The site on this META domain-containing protein from Parapedobacter tibetensis posed a mixed chemical problem. Its strands and loops placed aromatic and aliphatic side chains beside charged groups and exposed backbone, so an antibody Fv had to cover nonpolar surface while finding partners for the polar atoms it buried. All structures and binding effects described here were computed, and none has been checked by experiment.

Target sequence: MIPFLLQIAGETQENSPVYIRFDKAKGSVNGFSGCNRFFGNFHNQDDYIKFNQLASTRMACAEAHKNKLEQEFLAILRDELLRFDVADQTLNIYKDDKLLLMFGLGPLEAL

Starting Fv: VH: QVQLQESGPGLVAPSQSLSITCTVSGFSLTSSFVNWVRQPPGKGLEWLGMINPAGNTGYNSALKSRLSISKDNSKSQVFLKMNSLHTDDTARYYCAREVPDVLLYWGQGTTLTVSS VL: DIVLTQSPASLSASVGETVTITCRASGNVGDFLAWYQQKQGKSPQLLVYYADSLLDGVPSRFSGSGSGTQYSLKINSLQPEDFGSYYCQHSFLNPWTFGGGTKLEIK

Predicted starting complex, target first:
Amino acid sequence: MIPFLLQIAGETQENSPVYIRFDKAKGSVNGFSGCNRFFGNFHNQDDYIKFNQLASTRMACAEAHKNKLEQEFLAILRDELLRFDVADQTLNIYKDDKLLLMFGLGPLEAL
Amino acid sequence: QVQLQESGPGLVAPSQSLSITCTVSGFSLTSSFVNWVRQPPGKGLEWLGMINPAGNTGYNSALKSRLSISKDNSKSQVFLKMNSLHTDDTARYYCAREVPDVLLYWGQGTTLTVSS
Amino acid sequence: DIVLTQSPASLSASVGETVTITCRASGNVGDFLAWYQQKQGKSPQLLVYYADSLLDGVPSRFSGSGSGTQYSLKINSLQPEDFGSYYCQHSFLNPWTFGGGTKLEIK
């Protein structure tokens, strides 16, 4: 299942290419943040999740708002105190009870 | 339905430049990665490069000084350009739509022959 | 660049046999490893993605395995339609690379 971004900070993302992919066996994460591929590690306990050692390629988008959106996306993932849940085919990331990221869960073939 | 179709000149002389067009349908270039792969006659597959949804590119290390990938989102076209052609560049050239980290949808390919 | 070394380069087998093709990476590619089948005169087709996930519609006699630097594609109960060439490919870092290929011939 590959989560594609549906919302960031309450803003709907139509047909976003931004995605996150988890490898639970290795505790690793990778994806595409809009301008760059990214990768790193994650750990989750109860309903908390933390991303560590996030690195990305360093290519700029031509449009400034895409760079800003990517920076916002990665900044959310780097936060120290995130909660998560999985509901109705979505993965949801929260800070202080505020939904910051929503991803849709779908199979590879549906793309 | 997802489709990709390559079109190119077929025959080109050495030292000239190549331009191949990949025309796509069934998906948007603003949300998908497209990759280029070639295969010399009787030989294996060689990755050439890719263009991501934002228009950023990556290239085969050995070929990158001669390659350029670009796209026109509104025309649903991806372009492969290669300079300073050699007879060793004779191959079938494919474009393929990447779905996260794999090449799921491929065009039929177009043959380029580099010969005097 | 990460180099993928496939073995064997070619192989002949009978219908009903089990064959295994290997792919060794010069660096850790994790689950960024895919397998493609190419029949003569056709475009490559994805079989296995993320090292061991079988694409829907691919027969269950195909399976992928491995992690790190060593990966395998196994074909149980080989069928006549399985002849062709097989390639592994990593997508860990640019540049992506393919293995050299394995040509499978049916006796």
């Amino acid at each position: 299942m590959i989560p594609f971004l549906l919302q960031i900070a309450g803003e709907t993302q139509e047909n976003s290419p931004v995605y996150i992919r988890f490898d639970k066996a290795k505790g690793s994460v990778n994806g595409f943040s809009g301008c760059n591929r990214f990768f790193g590690n994650f750990h989750n306990q109860d309903d908390y999740i933390k991303f560590n050692q996030l690195a990305s390629t360093r290519m700029a988008c031509a449009e400034a708002h895409k760079n800003k959106l990517e920076q916002e996306f990665l900044a959310i993932l780097r936060d120290e105190l995130l909660r998560f849940d999985v509901a109705d085919q979505t993965l949801n990331i929260y800070k202080d009870d505020k939904l910051l990221l929503m991803f849709g869960l779908g199979p590879l073939e549906a793309l | 339905q997802v489709q990709l179709q390559e079109s190119g000149p077929g025959l080109v002389a050495p030292s000239q430049s190549l331009s191949i067009t990949c025309t796509v349908s069934g998906f948007s270039l603003t949300s998908s990665f497209v990759n280029w792969v070639r295969q010399p006659p009787g030989k294996g597959l060689e990755w050439l490069g890719m263009i991501n949804p934002a228009g950023n590119t990556g290239y085969n290390s050995a070929l990158k000084s001669r390659l350029s990938i670009s796209k026109d989102n509104s025309k649903s076209q991806v372009f492969l350009k290669m300079n300073s052609l050699h007879t060793d560049d004779t191959a079938r050239y494919y474009c393929a739509r990447e779905v996260p980290d794999v090449l799921l949808y491929w065009g039929q390919g177009t043959t380029l022959t580099v010969s005097s | 660049d990460i180099v993928l070394t496939q073995s064997p380069a070619s192989l002949s087998a009978s219908v009903g046999e089990t064959v295994t093709i290997t792919c060794r990476a010069s660096g850790n590619v994790g689950d960024f490893l895919a397998w493609y089948q190419q029949k003569q005169g056709k475009s490559p087709q994805l079989l296995v993605y993320y090292a061991d996930s079988l694409l829907d519609g691919v027969p269950s006699r195909f399976s992928g395995s491995g992690s790190g630097t060593q990966y395998s594609l196994k074909i149980n109960s080989l069928q006549p339609e399985d002849f062709g060439s097989y390639y592994c490919q990593h997508s860990f870092l640019n540049p992506w690379t393919f293995g050299g290929g394995t040509k499978l011939e049916i006796k």

Residues were numbered sequentially along each chain, without an antibody numbering scheme.

The first candidate carried heavy-chain N52W in CDR-H2, where the asparagine lay against target F32 and hydrogen-bonded to the backbone of target C35. It was predicted to bind much more weakly than the starting design and was set aside. No reliable binding geometry emerged, but tryptophan probably could not reproduce the hydrogen bond within the space available.

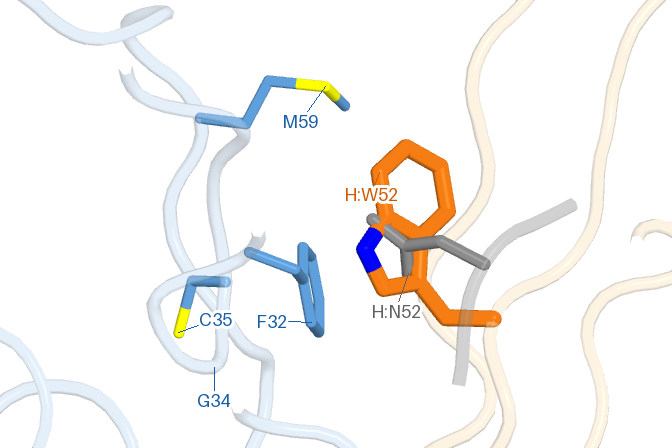
Heavy-chain N52W near target F32, G34, C35 and M59, with the old side chain gray, the new one orange and target residues blue, as in all close-ups. These views use one predicted model apiece and draw its polar contacts as dashes; a bond that most other predictions lack is treated as absent in the text.

Light-chain Y49V changed a framework tyrosine that rested against target L108. Predicted binding was far weaker, and the mutation was dropped. The complex could not be modeled with confidence; a short, branched valine may have failed to reach the leucine that the ring had covered.

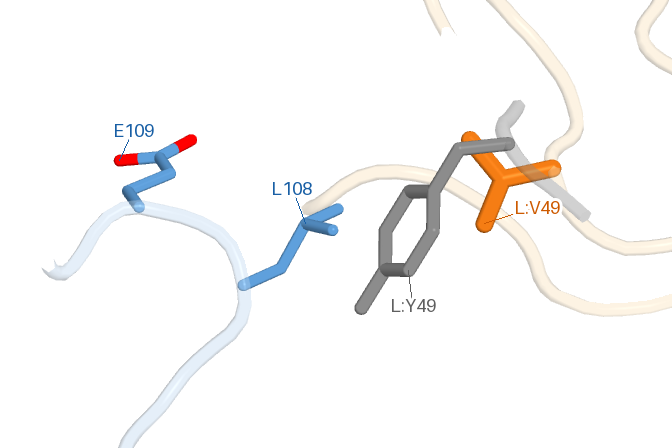
Light-chain Y49V with target L108 and E109.

In CDR-H1, heavy-chain S31W replaced a serine that only grazed target N15 and P17. This candidate was predicted to bind more weakly and was not kept. Its placement on the target was uncertain, although the rigid indole may have been too bulky for the space beside this loop.

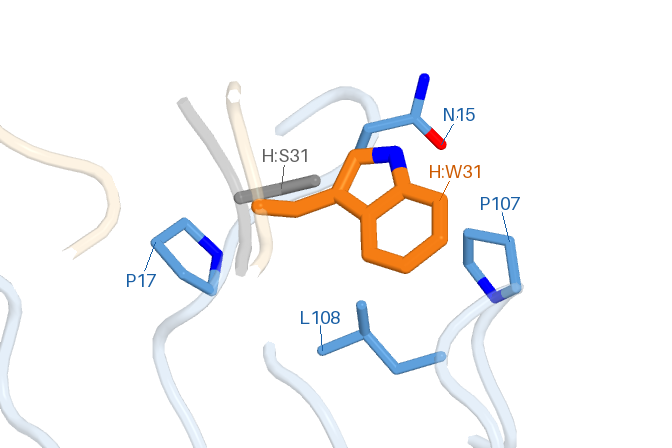
Heavy-chain S31W with target N15, P17, P107 and L108.

Heavy-chain Y105F removed the hydroxyl from a CDR-H3 tyrosine in marginal contact with target E109 and L111. Weaker binding was predicted, so the tyrosine stayed. There was no dependable structure to inspect, but the small chemical difference suggested a polar role for the hydroxyl, perhaps toward target E109.

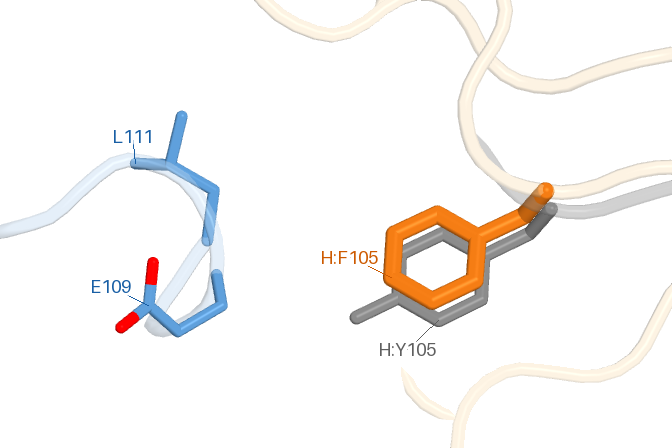
Heavy-chain Y105F with target E109 and L111.

Heavy-chain P53Y altered a CDR-H2 proline nestled against target P17 and F32. The candidate was predicted to bind much more weakly and was discarded. With no trustworthy model, the cause could only be inferred: tyrosine sacrificed both the compact shape of proline and its restraint on the loop backbone.

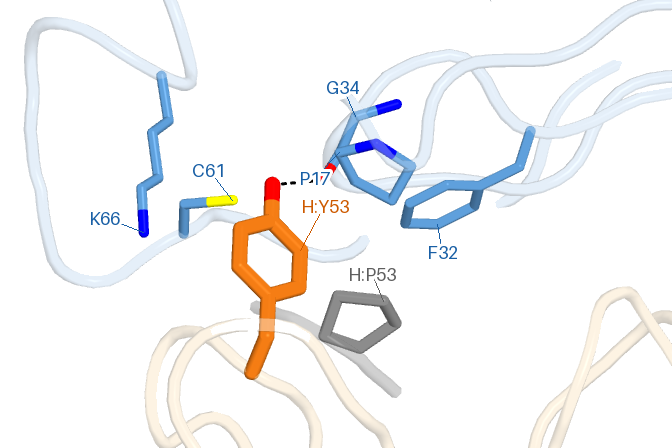
Heavy-chain P53Y with target P17, F32, G34, C61 and K66.

At the base of CDR-H3, heavy-chain R97I replaced an arginine hydrogen-bonded to the backbone of L111, the target's terminal residue. Binding was again predicted to be far weaker, and the arginine was retained. The binding geometry remained unresolved. Isoleucine has neither the reach nor a side-chain donor for that bond, which may have accounted for the loss.

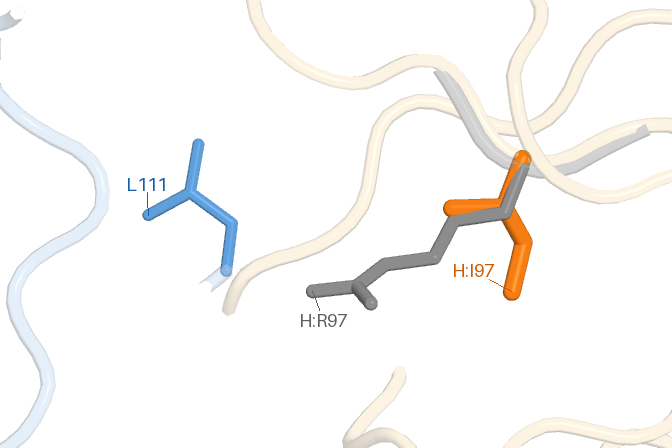
Heavy-chain R97I, overlaid on the earlier design's pose, with target L111.

Heavy-chain P53Q put a flexible, polar residue in place of the proline that contacted target P17 and F32. It was predicted to bind much more weakly and was not adopted. This complex also lacked a reliable model. Similar results for such different replacements as glutamine and tyrosine suggested that proline's close fit or rigidity mattered.

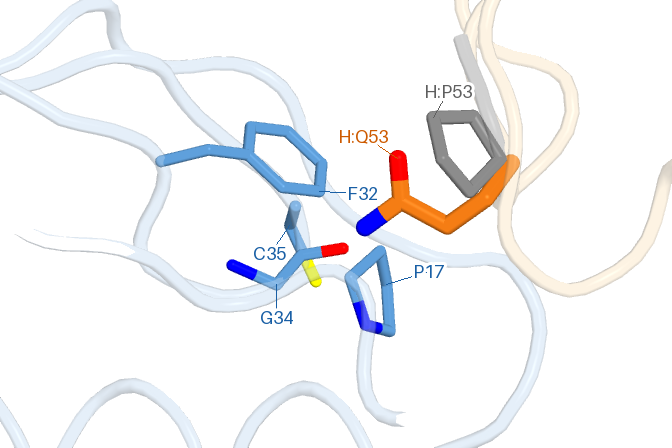
Heavy-chain P53Q, overlaid on the earlier design's pose, with target P17, F32, G34 and C35.

With heavy-chain S31L, an aliphatic side chain replaced the serine at the fringe of target N15 and P17. The candidate was predicted to bind much more tightly than the starting design and became the best design so far. Leucine settled against both target residues. It was probably long enough to bury surface that serine left exposed, yet smaller and more adaptable than tryptophan.

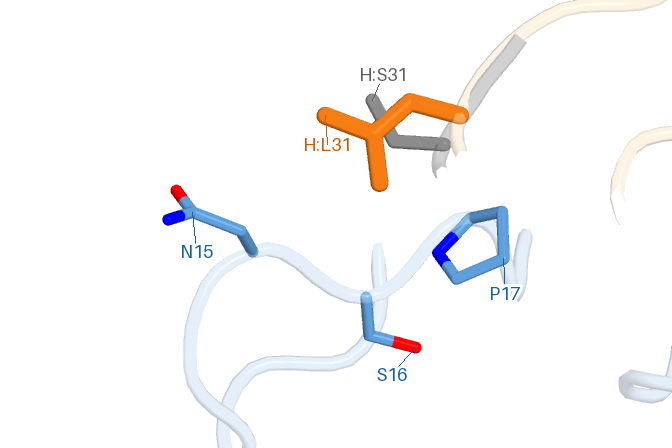
Heavy-chain S31L with target N15, S16 and P17.

On this background, light-chain G30R replaced a CDR-L1 glycine that skimmed target K26. Predicted binding was weaker, and the mutation was left out. The arginine hydrogen-bonded to target N41, while light-chain D31 gained a salt bridge to target K26 and light-chain F92 met target F39. However, heavy-chain D101 and light-chain D31 both lost their salt bridges to target R21, a rearrangement that may have outweighed the gains.

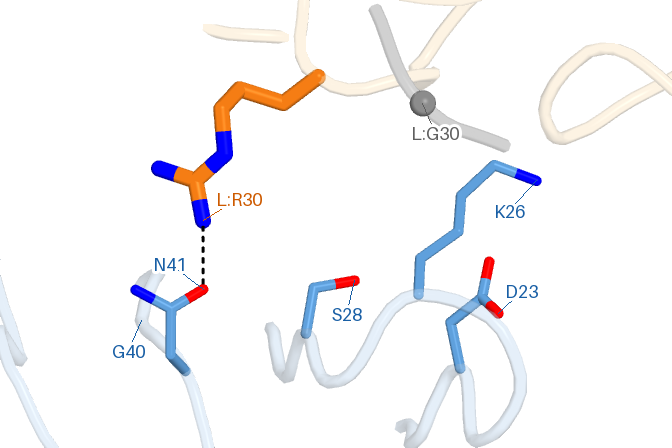
Light-chain G30R with target D23, K26, S28, G40 and N41.

Light-chain G30N placed a smaller, neutral side chain at the same glycine beside target K26. It was predicted to bind more weakly than the best design so far and was not retained. The asparagine found no lasting target partner, and the same salt bridges to target R21 disappeared. Disturbance of neighboring contacts therefore seemed a likelier shared cause than arginine's charge.

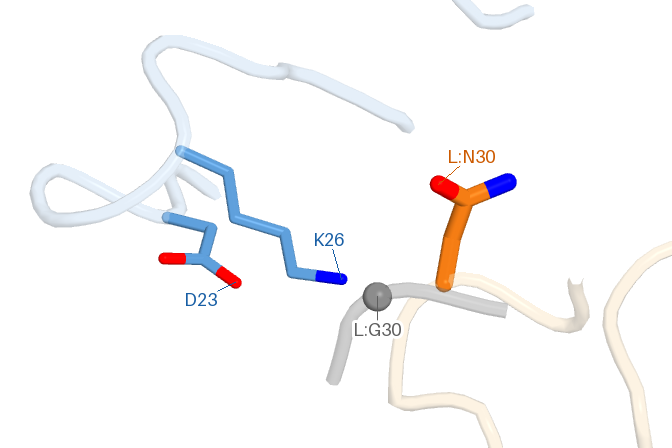
Light-chain G30N with target D23 and K26.

Light-chain N94D introduced a negative charge at a CDR-L3 position that had no persistent contact with the target. Tighter binding was predicted, and the mutation was carried forward with heavy-chain S31L. The aspartate only brushed target R37, but longer-range attraction to that arginine may have helped. Elsewhere, light-chain F92 engaged target F39 and light-chain D56 no longer lay close to the like-charged target E109, although heavy-chain P100 lost contact with target L111.

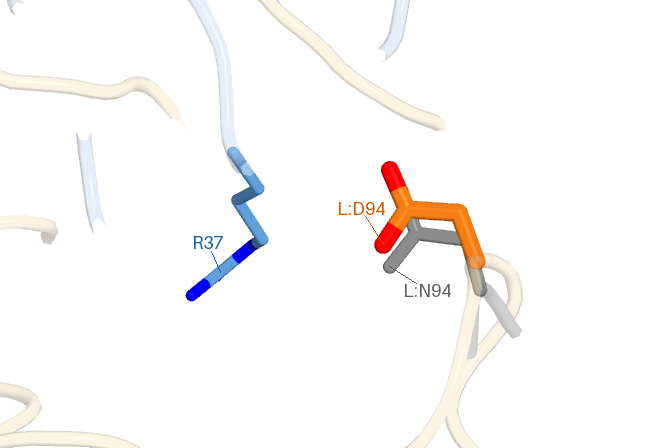
Light-chain N94D with target R37.

Heavy-chain P100T changed a CDR-H3 proline seated against target I2, F4 and Y19. The candidate was predicted to bind more weakly, so proline was kept. Threonine still met target I2 and Y19 but not F4. Neighboring heavy-chain D101 lost its hydrogen bond to target Y19 and its salt bridge to target R21, and heavy-chain L31 lost target N15. New contacts from light-chain D31 to target K26 and light-chain W96 to target R37 apparently did not compensate. Proline probably both filled the nonpolar patch and positioned the adjacent aspartate.

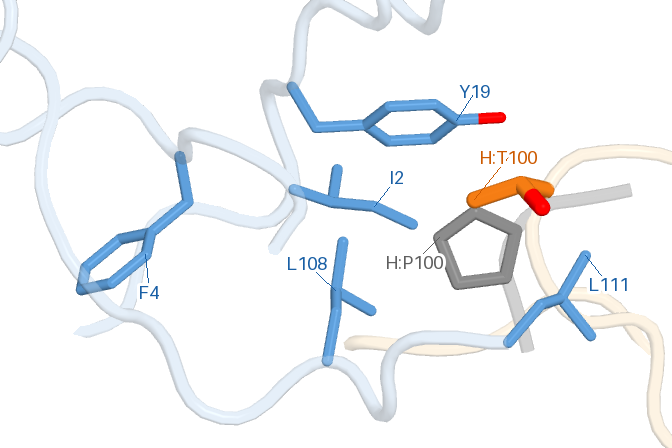
Heavy-chain P100T with target I2, F4, Y19, L108 and L111.

In CDR-L1, light-chain F32L replaced a ring that lay against target N30 and F39. This candidate was predicted to bind more tightly and became the best design so far, retaining heavy-chain S31L and light-chain N94D. Leucine kept only the contact with target N30, but light-chain D31 gained a backbone hydrogen bond with target D23. Target R37 exchanged its salt bridge with heavy-chain D101 for one with light-chain D94, and also met light-chain W96. The smaller side chain may have let the light-chain loops settle more favorably.

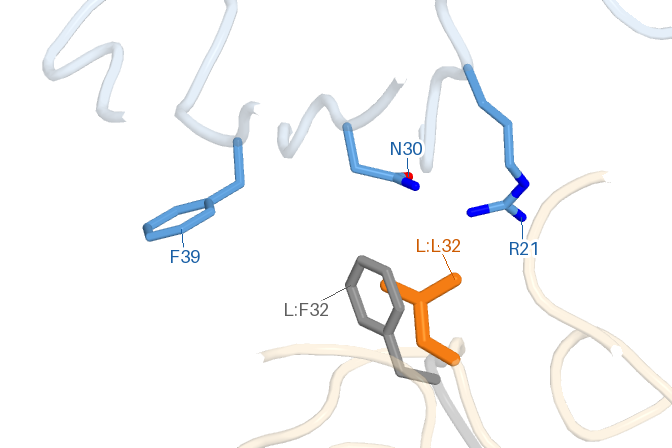
Light-chain F32L with target R21, N30 and F39.

Light-chain W96Q replaced the CDR-L3 tryptophan now resting against target R37. Predicted binding was essentially unchanged, and the mutation was not taken up. Glutamine made only glancing contact with the arginine, and the backbone hydrogen bond between light-chain D31 and target D23 was lost. Neither interaction appeared essential, perhaps because acidic partners still held target R37.

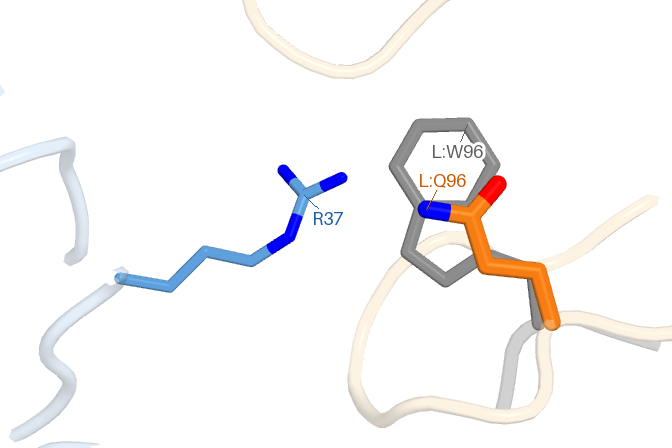
Light-chain W96Q with target R37.

Light-chain G30T added a short, branched side chain where glycine now lightly touched target D23 and K26. The candidate was predicted to bind about as tightly as the best design so far, and glycine remained. Threonine grazed target R21, D23 and S28. Light-chain D31 lost its salt bridge to target R21 and its contacts with target D23, while light-chain L32 met target R21 and heavy-chain D101 lay against target Y19. These changes may have canceled out. Glycine was thus not strictly required, though the background differed from that of the arginine and asparagine candidates.

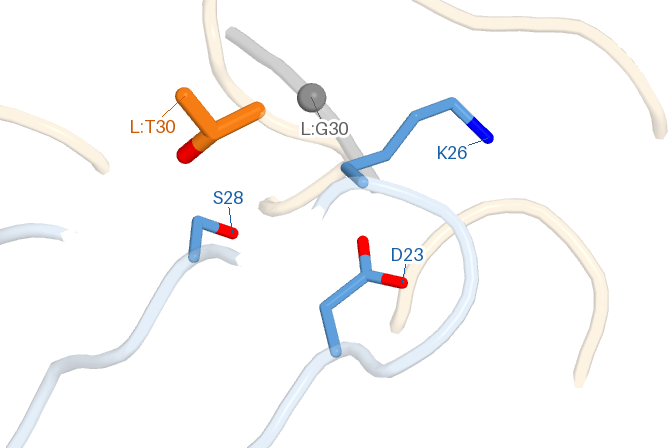
Light-chain G30T with target D23, K26 and S28.

Heavy-chain T30M lengthened a CDR-H1 residue in faint contact with target P17. No appreciable change in binding was predicted, and threonine was retained. Methionine formed no sustained target contact, suggesting that added nonpolar bulk achieved little when it did not meet the surface.

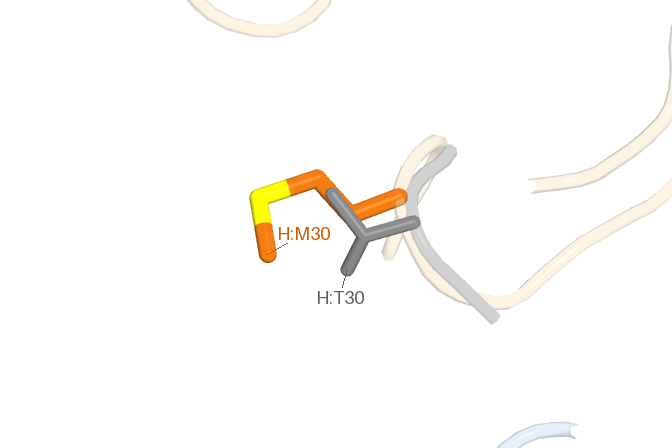
Heavy-chain T30M, with no target residue close enough to be drawn.

Heavy-chain A54R replaced a CDR-H2 alanine at the edge of target G34, C35 and C61. It was predicted to bind more weakly and was set aside. The arginine reached target P17, C61 and K66, but brought its positive charge close to that lysine, and heavy-chain N56 lost its hydrogen bond to the backbone of target C35. Repulsion and the missing bond probably outweighed the extra packing.

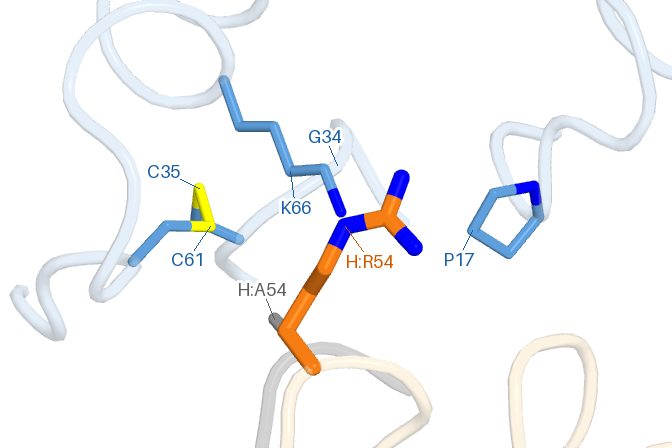
Heavy-chain A54R with target P17, G34, C35, C61 and K66.

Heavy-chain F33D exchanged a CDR-H1 ring lying against target F32 and R37 for a carboxylate. Far weaker binding was predicted, and phenylalanine stayed. The aspartate formed a salt bridge with target R37 but left target F32 without its aromatic partner. Heavy-chain R97 traded its hydrogen bond to the target L111 backbone for a salt bridge with target E109, heavy-chain V99 shifted from target L108 to L111, and light-chain D31 lost its backbone bond with target D23. The new ion pairs were probably poor substitutes for the nonpolar contact, especially as target R37 already had acidic partners.

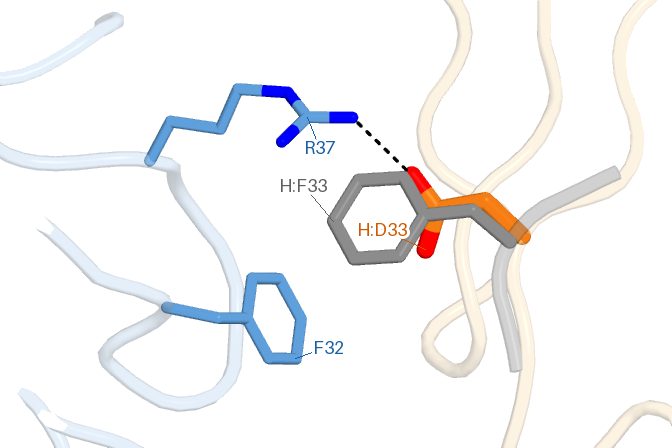
Heavy-chain F33D with target F32 and R37.

The best design overall combined heavy-chain S31L with light-chain N94D and F32L. It was predicted to bind much more tightly than the starting design, and its interface was modeled with confidence.

Final Fv: VH: QVQLQESGPGLVAPSQSLSITCTVSGFSLTLSFVNWVRQPPGKGLEWLGMINPAGNTGYNSALKSRLSISKDNSKSQVFLKMNSLHTDDTARYYCAREVPDVLLYWGQGTTLTVSS VL: DIVLTQSPASLSASVGETVTITCRASGNVGDLLAWYQQKQGKSPQLLVYYADSLLDGVPSRFSGSGSGTQYSLKINSLQPEDFGSYYCQHSFLDPWTFGGGTKLEIK

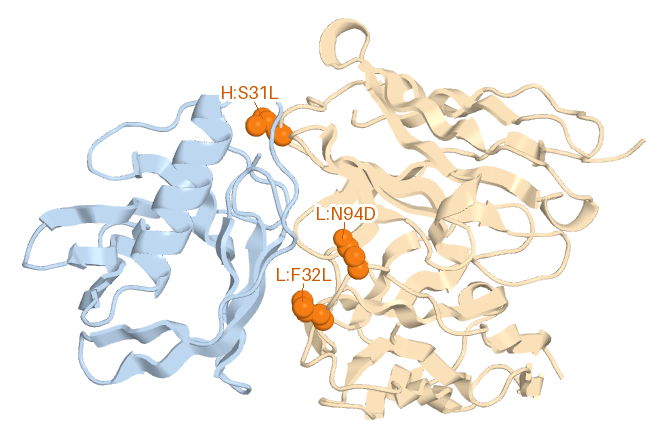
The whole final complex, with the target pale blue, the binder pale orange and side chains that differ from the start shown as orange spheres.

The predictions favored close-fitting nonpolar side chains over the target's hydrophobic patches. Around target P17 and F32, these were leucine at heavy-chain position 31, phenylalanine at 33 and proline at 53. Heavy-chain P100 suited target I2, F4 and Y19, and light-chain Y49 suited target L108, which was also covered by heavy-chain V99 and V102 and light-chain Y50, all three untested by mutation. At light-chain position 32, beside target N30, leucine was preferred to phenylalanine.

The favored polar groups had specific partners. Heavy-chain N52 and N56 bonded to the backbone of target C35, heavy-chain R97 to that of target L111, heavy-chain D101 to target Y19 and N30, and the hydroxyl of heavy-chain Y105 to target E109 in the final model. Acidic side chains at heavy-chain position 98 and light-chain position 94 met target R37, while light-chain D31 met target R21. Heavy-chain position 30 and light-chain position 96 tolerated the replacements tried, and light-chain position 30 tolerated threonine.

The predictions argued against tryptophan at heavy-chain positions 31 and 52, replacement of either interface proline, positive charge beside target K66, and arginine or asparagine at light-chain position 30. They also disfavored shortening light-chain Y49, removing the hydrogen-bonding groups of heavy-chain R97 or Y105, and giving up the aromatic contact with target F32 for another salt bridge to target R37.